# A nanobody against an XRE family transcriptional regulator

The target is an XRE family transcriptional regulator from Actinomycetota.

Target sequence: MPRTPSSSDSWESFSLHLGSRIQRERVARGLSQERVAYQAGLSRYTYQKLEKGESRPGMPANPTVKTLLAIAQVLDLTLAELLPRDVPDLTAR

Starting nanobody, numbered sequentially along the chain: QVQLQESGGGLVQAGGSLRLSCAASGSTYGAFLMGWYRQAPGKQRELVAAIRDSGSAVYANSVKGRFTISRDNAANTVYLQMNSLKPEDTAVYYCNVDAAGSSGGAEDYWGQGTQVTVSS

Folding the sequences together gives this model.
């Protein structure tokens, strides 16, 4: 794991990695997208977009904390375990 | 666990082309997200391009139209075709792979990096 400045990642990159991590944890548990979406109270379409890191074509996903928490609970993870550790700097200047 | 083999970097004149490759092995499942990041001296690491197992890809605005990312899912390998290279593309390029490892594999995997130098 690189130790150098990971805080420079963009929200687009973070969203892609978040979606990939969600997919990885689902696949590791043998769950379908439909099953996880159902249990998290989401449509299958909305869930699929989250795994792709998109809210719509060309727009990075920005799920609510409530949605992420629901998905984490379905996957038997804490929210901290679900989120990528490399984060963008979102502070205002 | 997951091992990454990067290749394809080097020195090239402006306007030239390079093709980067990164093969991932040791994963229980195939890679879900594969991509390339770059870091120039004194600058922050930035996304160049990433591609999902589905084939969906994203690009940084600075490389759009010049770089093409692709992958071979059977070989668990990602490629970056870099055309119309500019001196501003000079950086260390890192392969990044999100794949399930054995137990305890919770984080992304990073290559050691390959230098790309574009001279005028």
């Amino acid at each position: 794991m690189p130790r150098t400045p990971s805080s420079s990642d963009s929200w687009e990159s973070f969203s892609l990695h978040l979606g990939s991590r969600i997919q990885r944890e689902r696949v590791a548990r043998g769950l379908s997208q439909e099953r996880v979406a159902y249990q998290a109270g989401l449509s299958r379409y909305t869930y699929q977009k989250l795994e792709k890191g998109e809210s719509r074509p060309g727009m990075p996903a920005n799920p609510t904390v409530k949605t992420l928490l629901a998905i984490a609970q379905v996957l038997d993870l804490t929210l901290a375990e679900l989120l990528p550790r490399d984060v963008p700097d979102l502070t205002a200047r | 666990q997951v091992q990454l083999q990067e290749s394809g970097g080097g020195l090239v004149q402006a306007g030239g082309s390079l093709r980067l490759s990164c093969a991932a092995s040791g994963s229980t499942y195939g890679a879900f997200l594969m991509g390339w990041y770059r870091q120039a001296p004194g600058k922050q690491r930035e996304l160049v391009a990433a591609i999902r197992d589905s084939g969906s890809a994203v690009y940084a605005n600075s490389v759009k139209g010049r770089f093409t990312i692709s992958r071979d899912n059977a070989a668990n390998t990602v490629y970056l075709q870099m055309n119309s290279l500019k001196p501003e593309d000079t950086a260390v390029y890192y392969c990044n792979v999100d794949a399930a490892g054995s137990s305890g594999g919770a984080e992304d995997y990073w290559g050691q990096g390959t230098q790309v130098t574009v001279s005028s």

All structures and binding effects here come from computation, not from measurement.

## CDR2 near target Leu16 and Gln23

Asp53Thr, in the binder's CDR2, is predicted to diminish binding relative to the starting design, which remains the parent. Asp53 hydrogen-bonds to target Gln23. Threonine could do so in principle, but this design cannot be placed reliably on the target, so the cause of the loss is unclear.

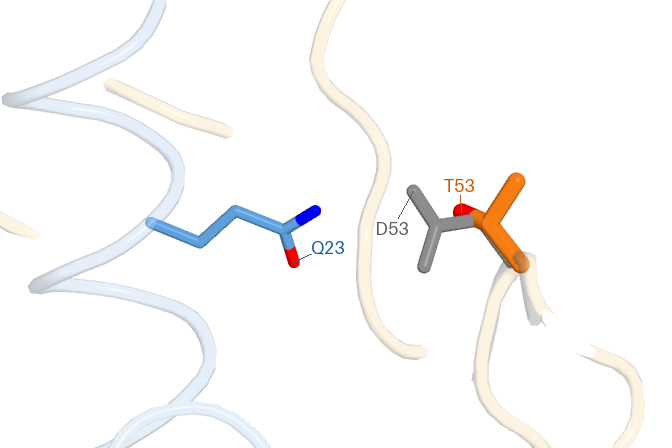
Asp53Thr overlaid on the parent's pose, with the old side chain in gray, the new one in orange and target Gln23 in blue. Here and below, any dashes link polar atoms that lie close in one sampled model; only those that persist from model to model count as bonds in the text.

Val58Phe is also predicted to diminish binding and is dropped. The parent's valine rests against target Leu16, whereas the phenylalanine design has no dependable binding mode. An aromatic ring may be too bulky for this spot on the target helix.

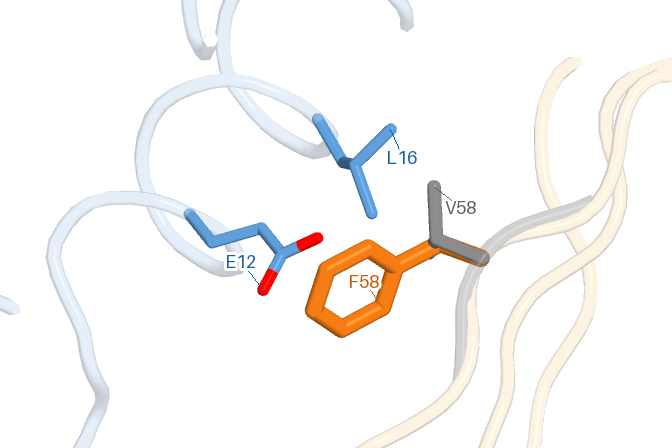
Val58Phe overlaid on the parent's pose, beside target Glu12 and Leu16.

Arg52Asn is predicted to boost binding, and this design becomes the parent. Arginine hydrogen-bonds to target Gln23 and the backbone of target Glu51. Asparagine instead lies against target Leu16 and bonds to the backbone of target Lys52. The binder shifts, and its Glu107 backbone gains a hydrogen bond to target Arg24. A short, neutral amide may let CDR2 settle closer while still satisfying the target backbone.

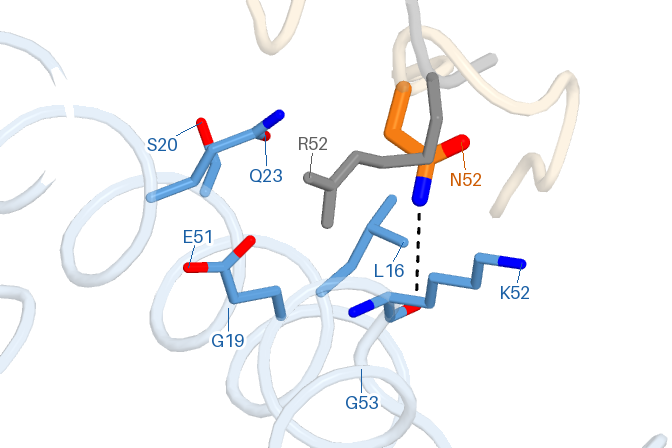
Arg52Asn among target Leu16, Gln23, Glu51 and Lys52.

## CDR1 and CDR3 along the target helix

Phe32Ala + Glu107Ile is predicted to diminish binding greatly, so the parent stays. Binder Phe32 covers target Gln23, Arg24 and Val27, and binder Glu107 reaches target Arg24 through its backbone. The new design's placement is uncertain. Losing the ring's broad surface is a plausible cause, though the replacements are not tested separately.

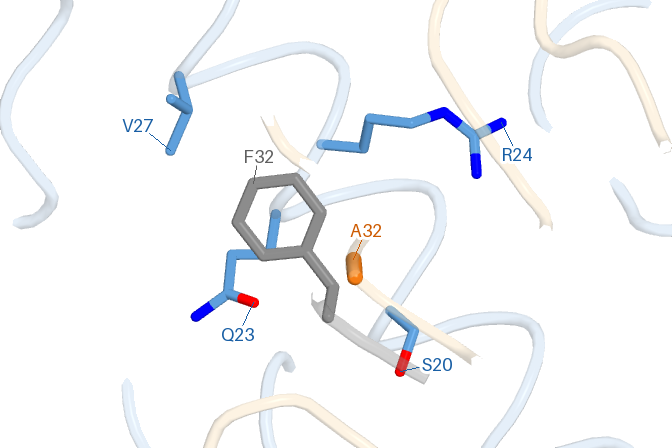
Phe32Ala facing target Ser20, Gln23, Arg24 and Val27.

With Leu33Met, predicted binding diminishes, and leucine is kept. Either side chain touches target Leu16, His17 and Ser20, but contacts disappear elsewhere: binder Tyr29 leaves target Val27, binder Asn52 loses its bond to the target Lys52 backbone, and binder Glu107 loses its backbone bond to target Arg24. The longer, more flexible methionine may disturb how the surrounding loops sit.

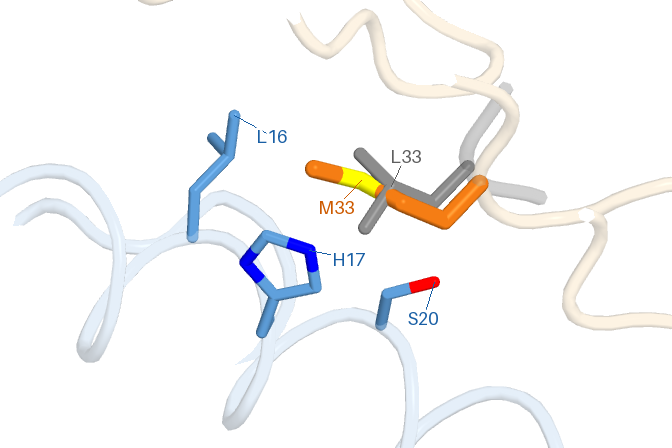
Leu33Met against target Leu16, His17 and Ser20.

## Binder position 54 and the CDR3 loop

Ser54Tyr is predicted to boost binding greatly and is carried into the new parent. Serine only grazes target Lys52. Tyrosine nestles among target Gln23, Gln48, Glu51 and Lys52 and hydrogen-bonds to target Gln33 and Glu51. Its ring probably suits the aliphatic stems of these residues while its hydroxyl meets polar groups.

As the binder repositions, its Ser56 gains a bond to the target Lys52 backbone and contact with target Glu54. These gains appear to outweigh the lost packing of binder Asn52 with target Leu16 and of binder Asp98 with target Arg24, along with the lost backbone bond from binder Glu107.

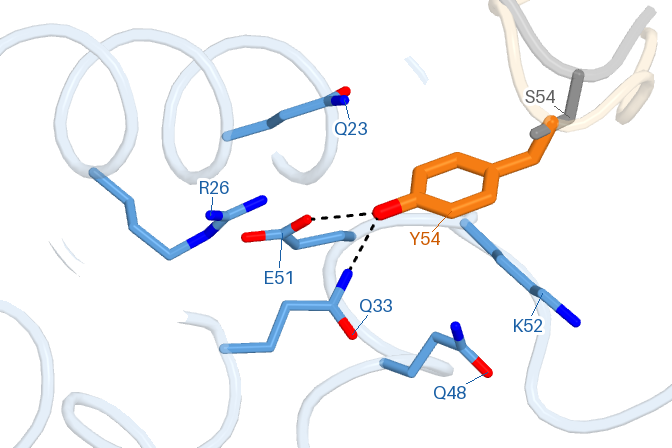
Ser54Tyr surrounded by target Gln23, Arg26, Gln33, Gln48, Glu51 and Lys52.

Tyr54Asn + Ser103Phe is predicted to diminish binding sharply and is set aside. No trustworthy complex emerges. Asparagine probably lacks the reach and surface to reproduce tyrosine's contacts. Binder Ser103 touches and hydrogen-bonds to target His17, with a backbone bond to target Asp86, and a bulky nonpolar ring could upset that arrangement. Either replacement may be responsible.

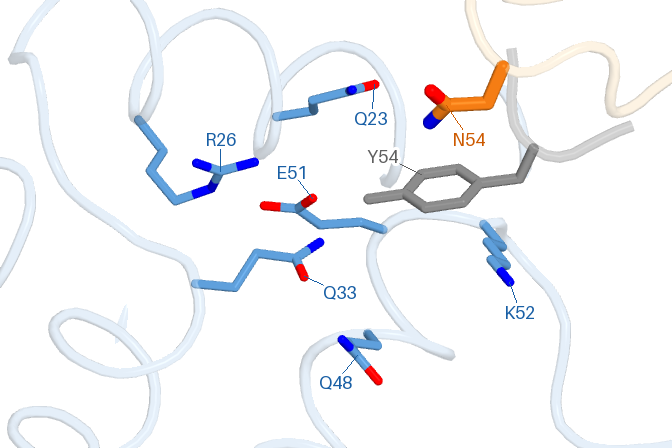
Tyr54Asn with target Gln33, Gln48, Glu51 and Lys52 nearby.

For Asp98Lys + Ala99Met, the prediction is greatly diminished binding, and the parent stands. Binder Asp98 forms a salt bridge and a backbone hydrogen bond with target Arg24, which binder Ala99 just brushes. Neither new residue keeps a consistent contact. The binder moves: its Phe32 slides from target Gln23 and Val27 to His17 and Ser20, its Tyr29 leaves target Val27, and its Asp108 approaches the like-charged target Asp86. Charge reversal beside an arginine is a likely contributor, although it is not isolated.

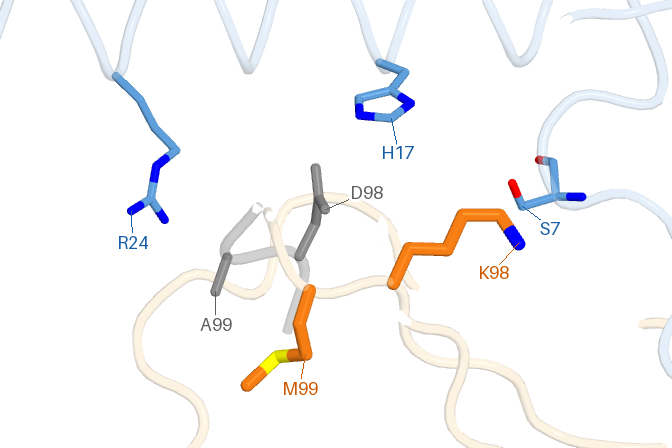
Asp98Lys + Ala99Met with target Ser7, His17 and Arg24.

## CDR2 between the target's helix and loop

Asp53Thr + Ser56Thr is predicted to boost binding, and both replacements pass into the parent. Thr53 keeps the hydrogen bond to target Gln23. Thr56 retains serine's contact with target Glu54 and its bond to the target Lys52 backbone, and it also reaches target Leu16, plausibly through the added methyl group. In the shifted complex, binder Asn52 again rests on target Leu16 and binder Asp98 on target Arg24, while binder Leu33 leaves target Ser20.

Asp53Thr alone is unfavorable in the starting design. Thr56 may compensate for it, or the remodelled loop may now suit it, and this pair cannot tell those explanations apart.

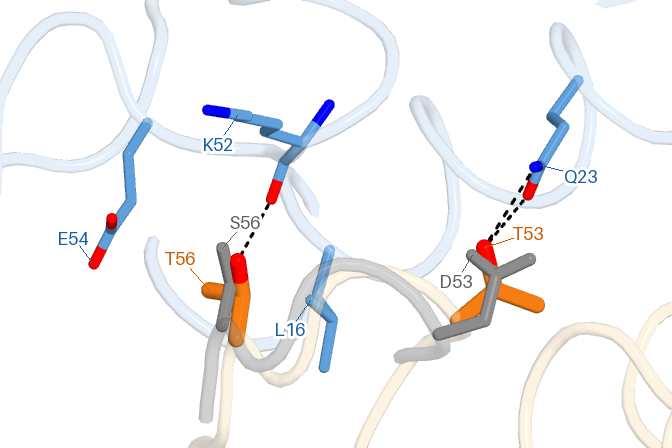
Asp53Thr + Ser56Thr beside target Leu16, Gln23, Lys52 and Glu54.

Val58Ile leaves predicted binding about the same, so valine stays. Both residues lie against target Glu12, Ser13 and Leu16. The site seems to accept a slightly larger branched side chain, but the extra carbon finds no new partner.

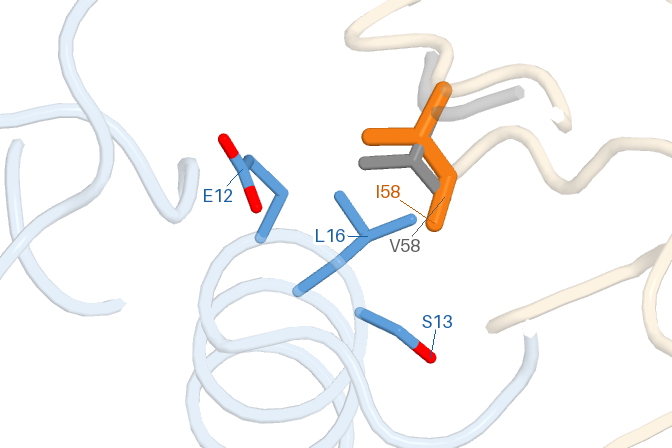
Val58Ile against target Glu12, Ser13 and Leu16.

## The CDR3 edge and the binder's aromatic residues

Ala100Leu + Ala106Gly makes little difference to predicted binding and is not adopted. Leu100 keeps alanine's contact with target Arg24 and extends to target Ala28, but binder Tyr29 loses Ala28, which suggests an even trade. Binder position 106 only skims the target before and after.

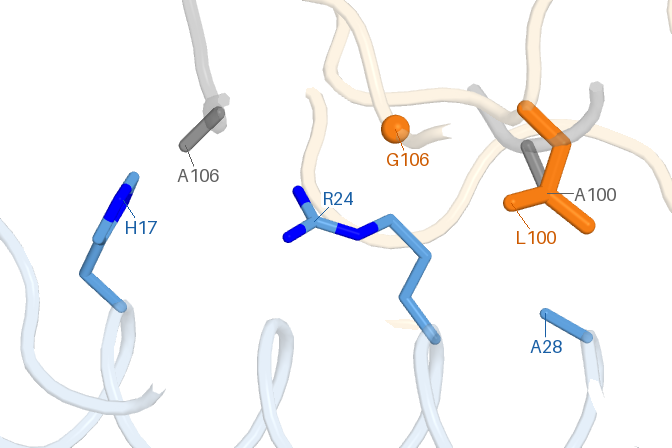
Ala100Leu + Ala106Gly near target His17, Arg24 and Ala28.

Tyr54His is predicted to diminish binding, so the parent keeps tyrosine. Histidine still lies against target Glu51 and Lys52, but it loses contact with target Gln48 and the hydrogen bonds to target Gln33 and Glu51. Although polar and aromatic, it is probably too short to span the site.

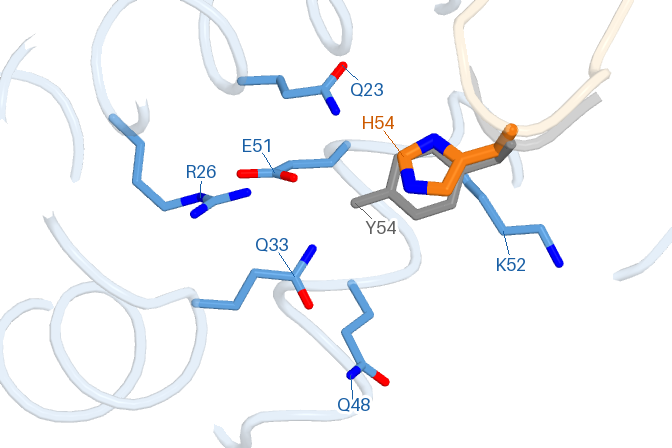
Tyr54His among target Gln33, Gln48, Glu51 and Lys52.

Together, Tyr29Met + Phe32Glu are predicted to diminish binding, and neither is kept. Met29 holds on to target Ala28 but not Val27. Glu32 also gives up target Val27, lying along target Ser20, Gln23 and Arg24 and forming a salt bridge with the arginine. The binder shifts, and its Asp98 exchanges packing against target Arg24 for a backbone hydrogen bond. The added charge pair apparently does not repay the lost nonpolar contact.

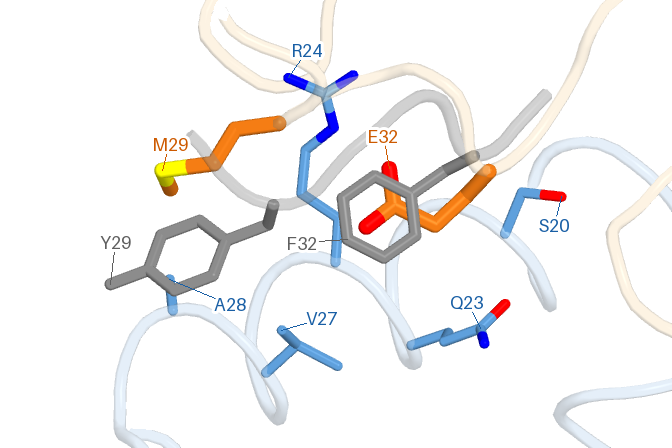
Tyr29Met + Phe32Glu along target Ser20, Gln23, Arg24, Val27 and Ala28.

Predicted binding holds roughly steady with Ala100Leu + Glu107Ala, and the parent is unchanged. Leu100 again adds target Ala28 to its contact with target Arg24, while binder Tyr29 again loses Ala28. Binder position 107 has no persistent partner as glutamate or alanine, which may be why its charge seems dispensable here.

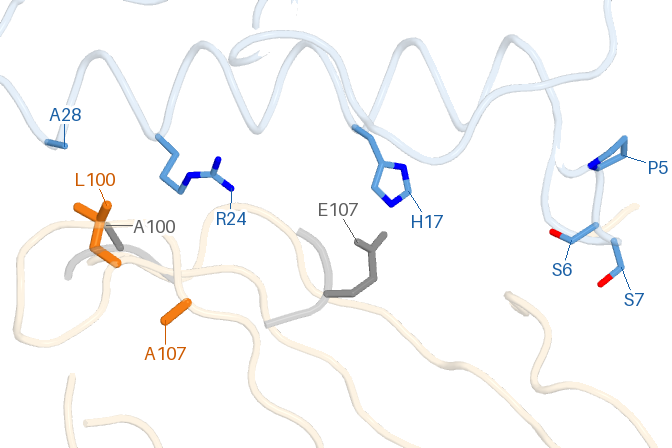
Ala100Leu + Glu107Ala with target Pro5, Ser6, Ser7, His17, Arg24 and Ala28.

Ala106Gly + Glu107Ala is likewise predicted to be about neutral and is not carried forward. Binder Ala106 grazes target Arg21 and Arg24, glycine grazes only the latter, and position 107 stays disengaged. Trimming these side chains seems to remove little that the interface uses.

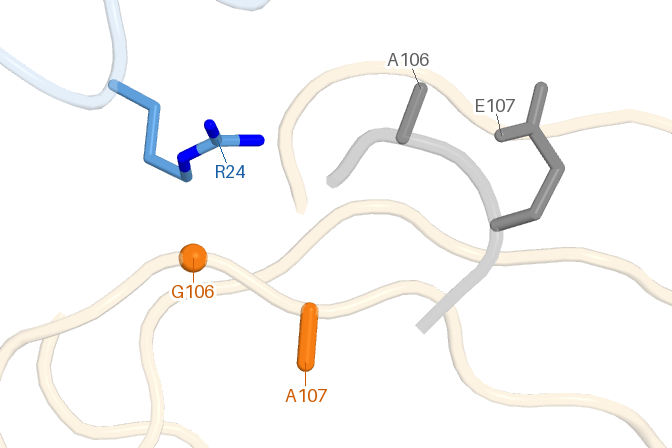
Ala106Gly + Glu107Ala near target Arg24, with the parent overlaid on the new pose.

## CDR2 around target Glu51 and Lys52

Tyr54Trp is predicted to diminish binding and is dropped. Tryptophan touches target Gln33, Gln48 and Lys52, but it lacks tyrosine's hydrogen bonds and loses contact with target Glu51. More aromatic surface appears to be no substitute for a well-placed hydroxyl.

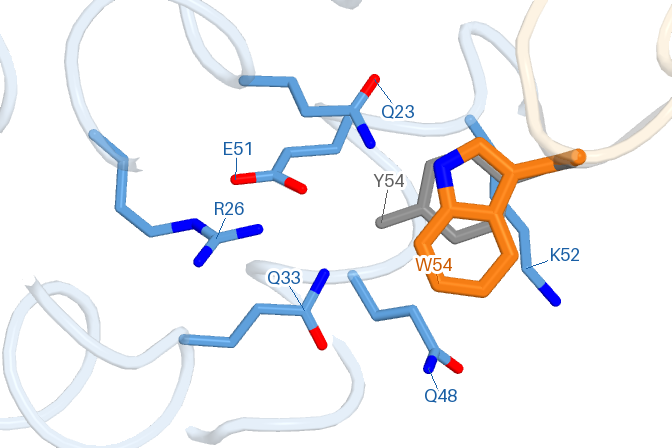
Tyr54Trp beside target Gln33, Gln48, Glu51 and Lys52.

With Tyr54Arg, predicted binding diminishes greatly, and tyrosine again stays. The design has no reliable placement, so there are no new contacts to compare. Arginine removes the ring that lies against target Gln48, Glu51 and Lys52, and its positive charge may be unwelcome near target Arg26 and Lys52.

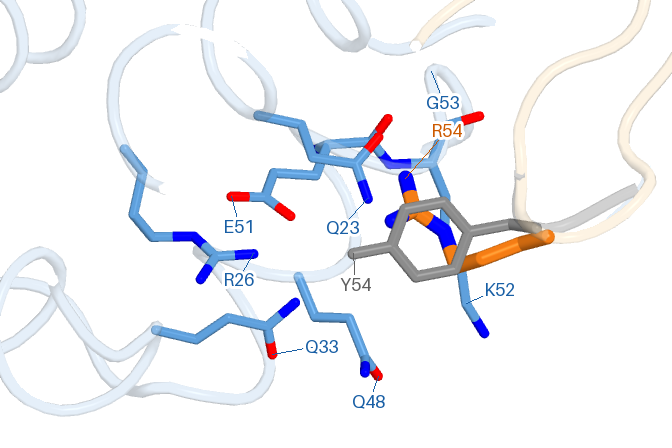
Tyr54Arg overlaid on the parent's pose, among target Arg26, Gln33, Gln48, Glu51 and Lys52.

Asn52Asp is predicted to diminish binding severely, leaving the parent in place. Asparagine touches target Leu16 and bonds to the target Lys52 backbone, while the aspartate design yields no convincing complex. The side chains are nearly the same shape, which points to chemistry: aspartate cannot donate a side-chain hydrogen bond to a backbone carbonyl, and its charge may be costly to bury beside a leucine.

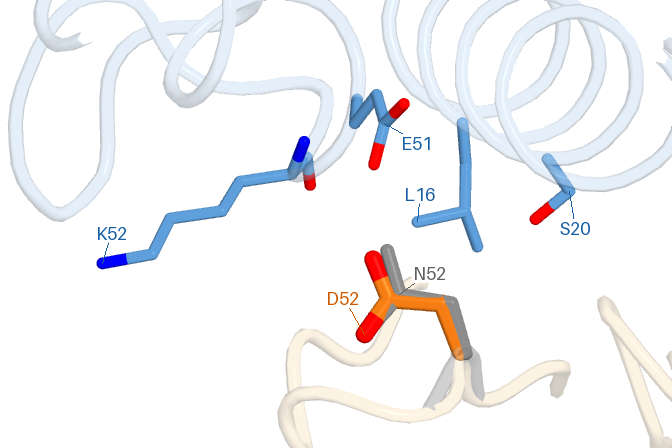
Asn52Asp overlaid on the parent's pose, with target Leu16, Ser20, Glu51 and Lys52.

Tyr54Arg + Ala106Pro is predicted to diminish binding greatly and is not kept. Its position on the target is unresolved. Tyr54Arg alone causes a large loss in this same parent, so removing tyrosine's contacts could explain the result. Any effect of proline, at a position that only brushes target Arg21 and Arg24, is hidden.

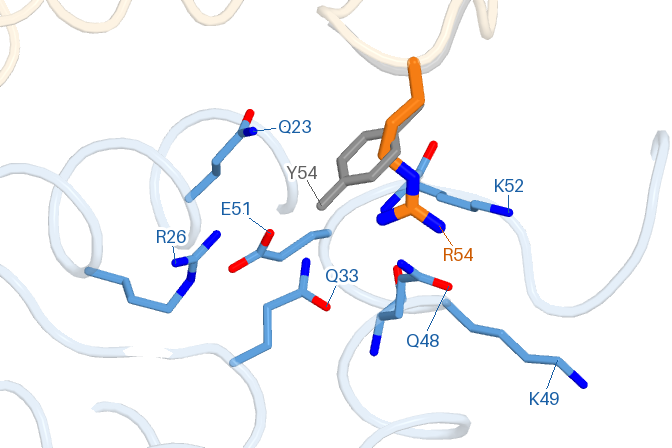
Tyr54Arg from the paired design, overlaid on the parent's pose near target Gln33, Gln48, Glu51 and Lys52.

## The whole interface

The best design overall carries Arg52Asn + Asp53Thr + Ser54Tyr + Ser56Thr, all in CDR2. The combination is predicted to boost binding greatly over the start, and its interface is modelled with confidence.

Final sequence: QVQLQESGGGLVQAGGSLRLSCAASGSTYGAFLMGWYRQAPGKQRELVAAINTYGTAVYANSVKGRFTISRDNAANTVYLQMNSLKPEDTAVYYCNVDAAGSSGGAEDYWGQGTQVTVSS

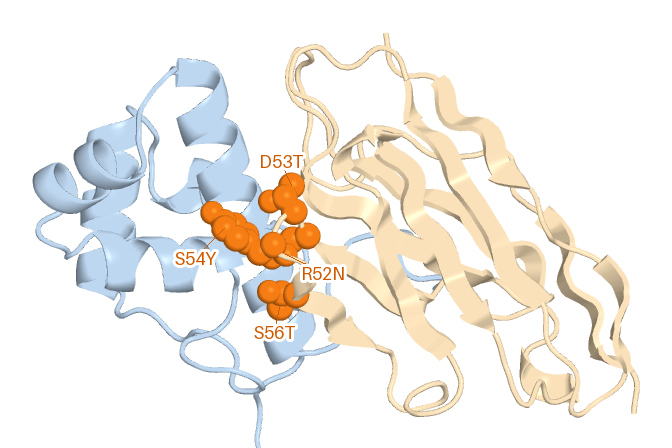
The final complex, with the target in pale blue, the binder in pale orange and the side chains that differ from the start as orange spheres.

The predictions favor a CDR2 that combines close packing with neutral hydrogen-bonding groups. The clearest preference is tyrosine at binder position 54, lying against target Gln48, Glu51 and Lys52 and bonding to target Gln33 and Glu51. Serine, histidine, tryptophan and arginine all fare worse there. Binder position 52 favors asparagine, a short amide that meets the target Lys52 backbone. Threonines at binder positions 53 and 56 are favored as a pair, and position 58 suits valine or isoleucine against target Leu16.

Along the target helix, the predictions favor keeping binder Leu33 against target Leu16 and His17. They also support the aromatic binder residues Tyr29 and Phe32 over target Val27 and the acidic binder Asp98 opposite target Arg24, though that evidence comes from paired replacements. Binder positions 100, 106 and 107 tolerate some changes without benefit. The choices to avoid are arginine or aspartate at binder position 52, loss of the tyrosine at 54, methionine at 33, a bulky ring at 58 and, more tentatively, removal of the CDR1 rings or a positive charge facing target Arg24.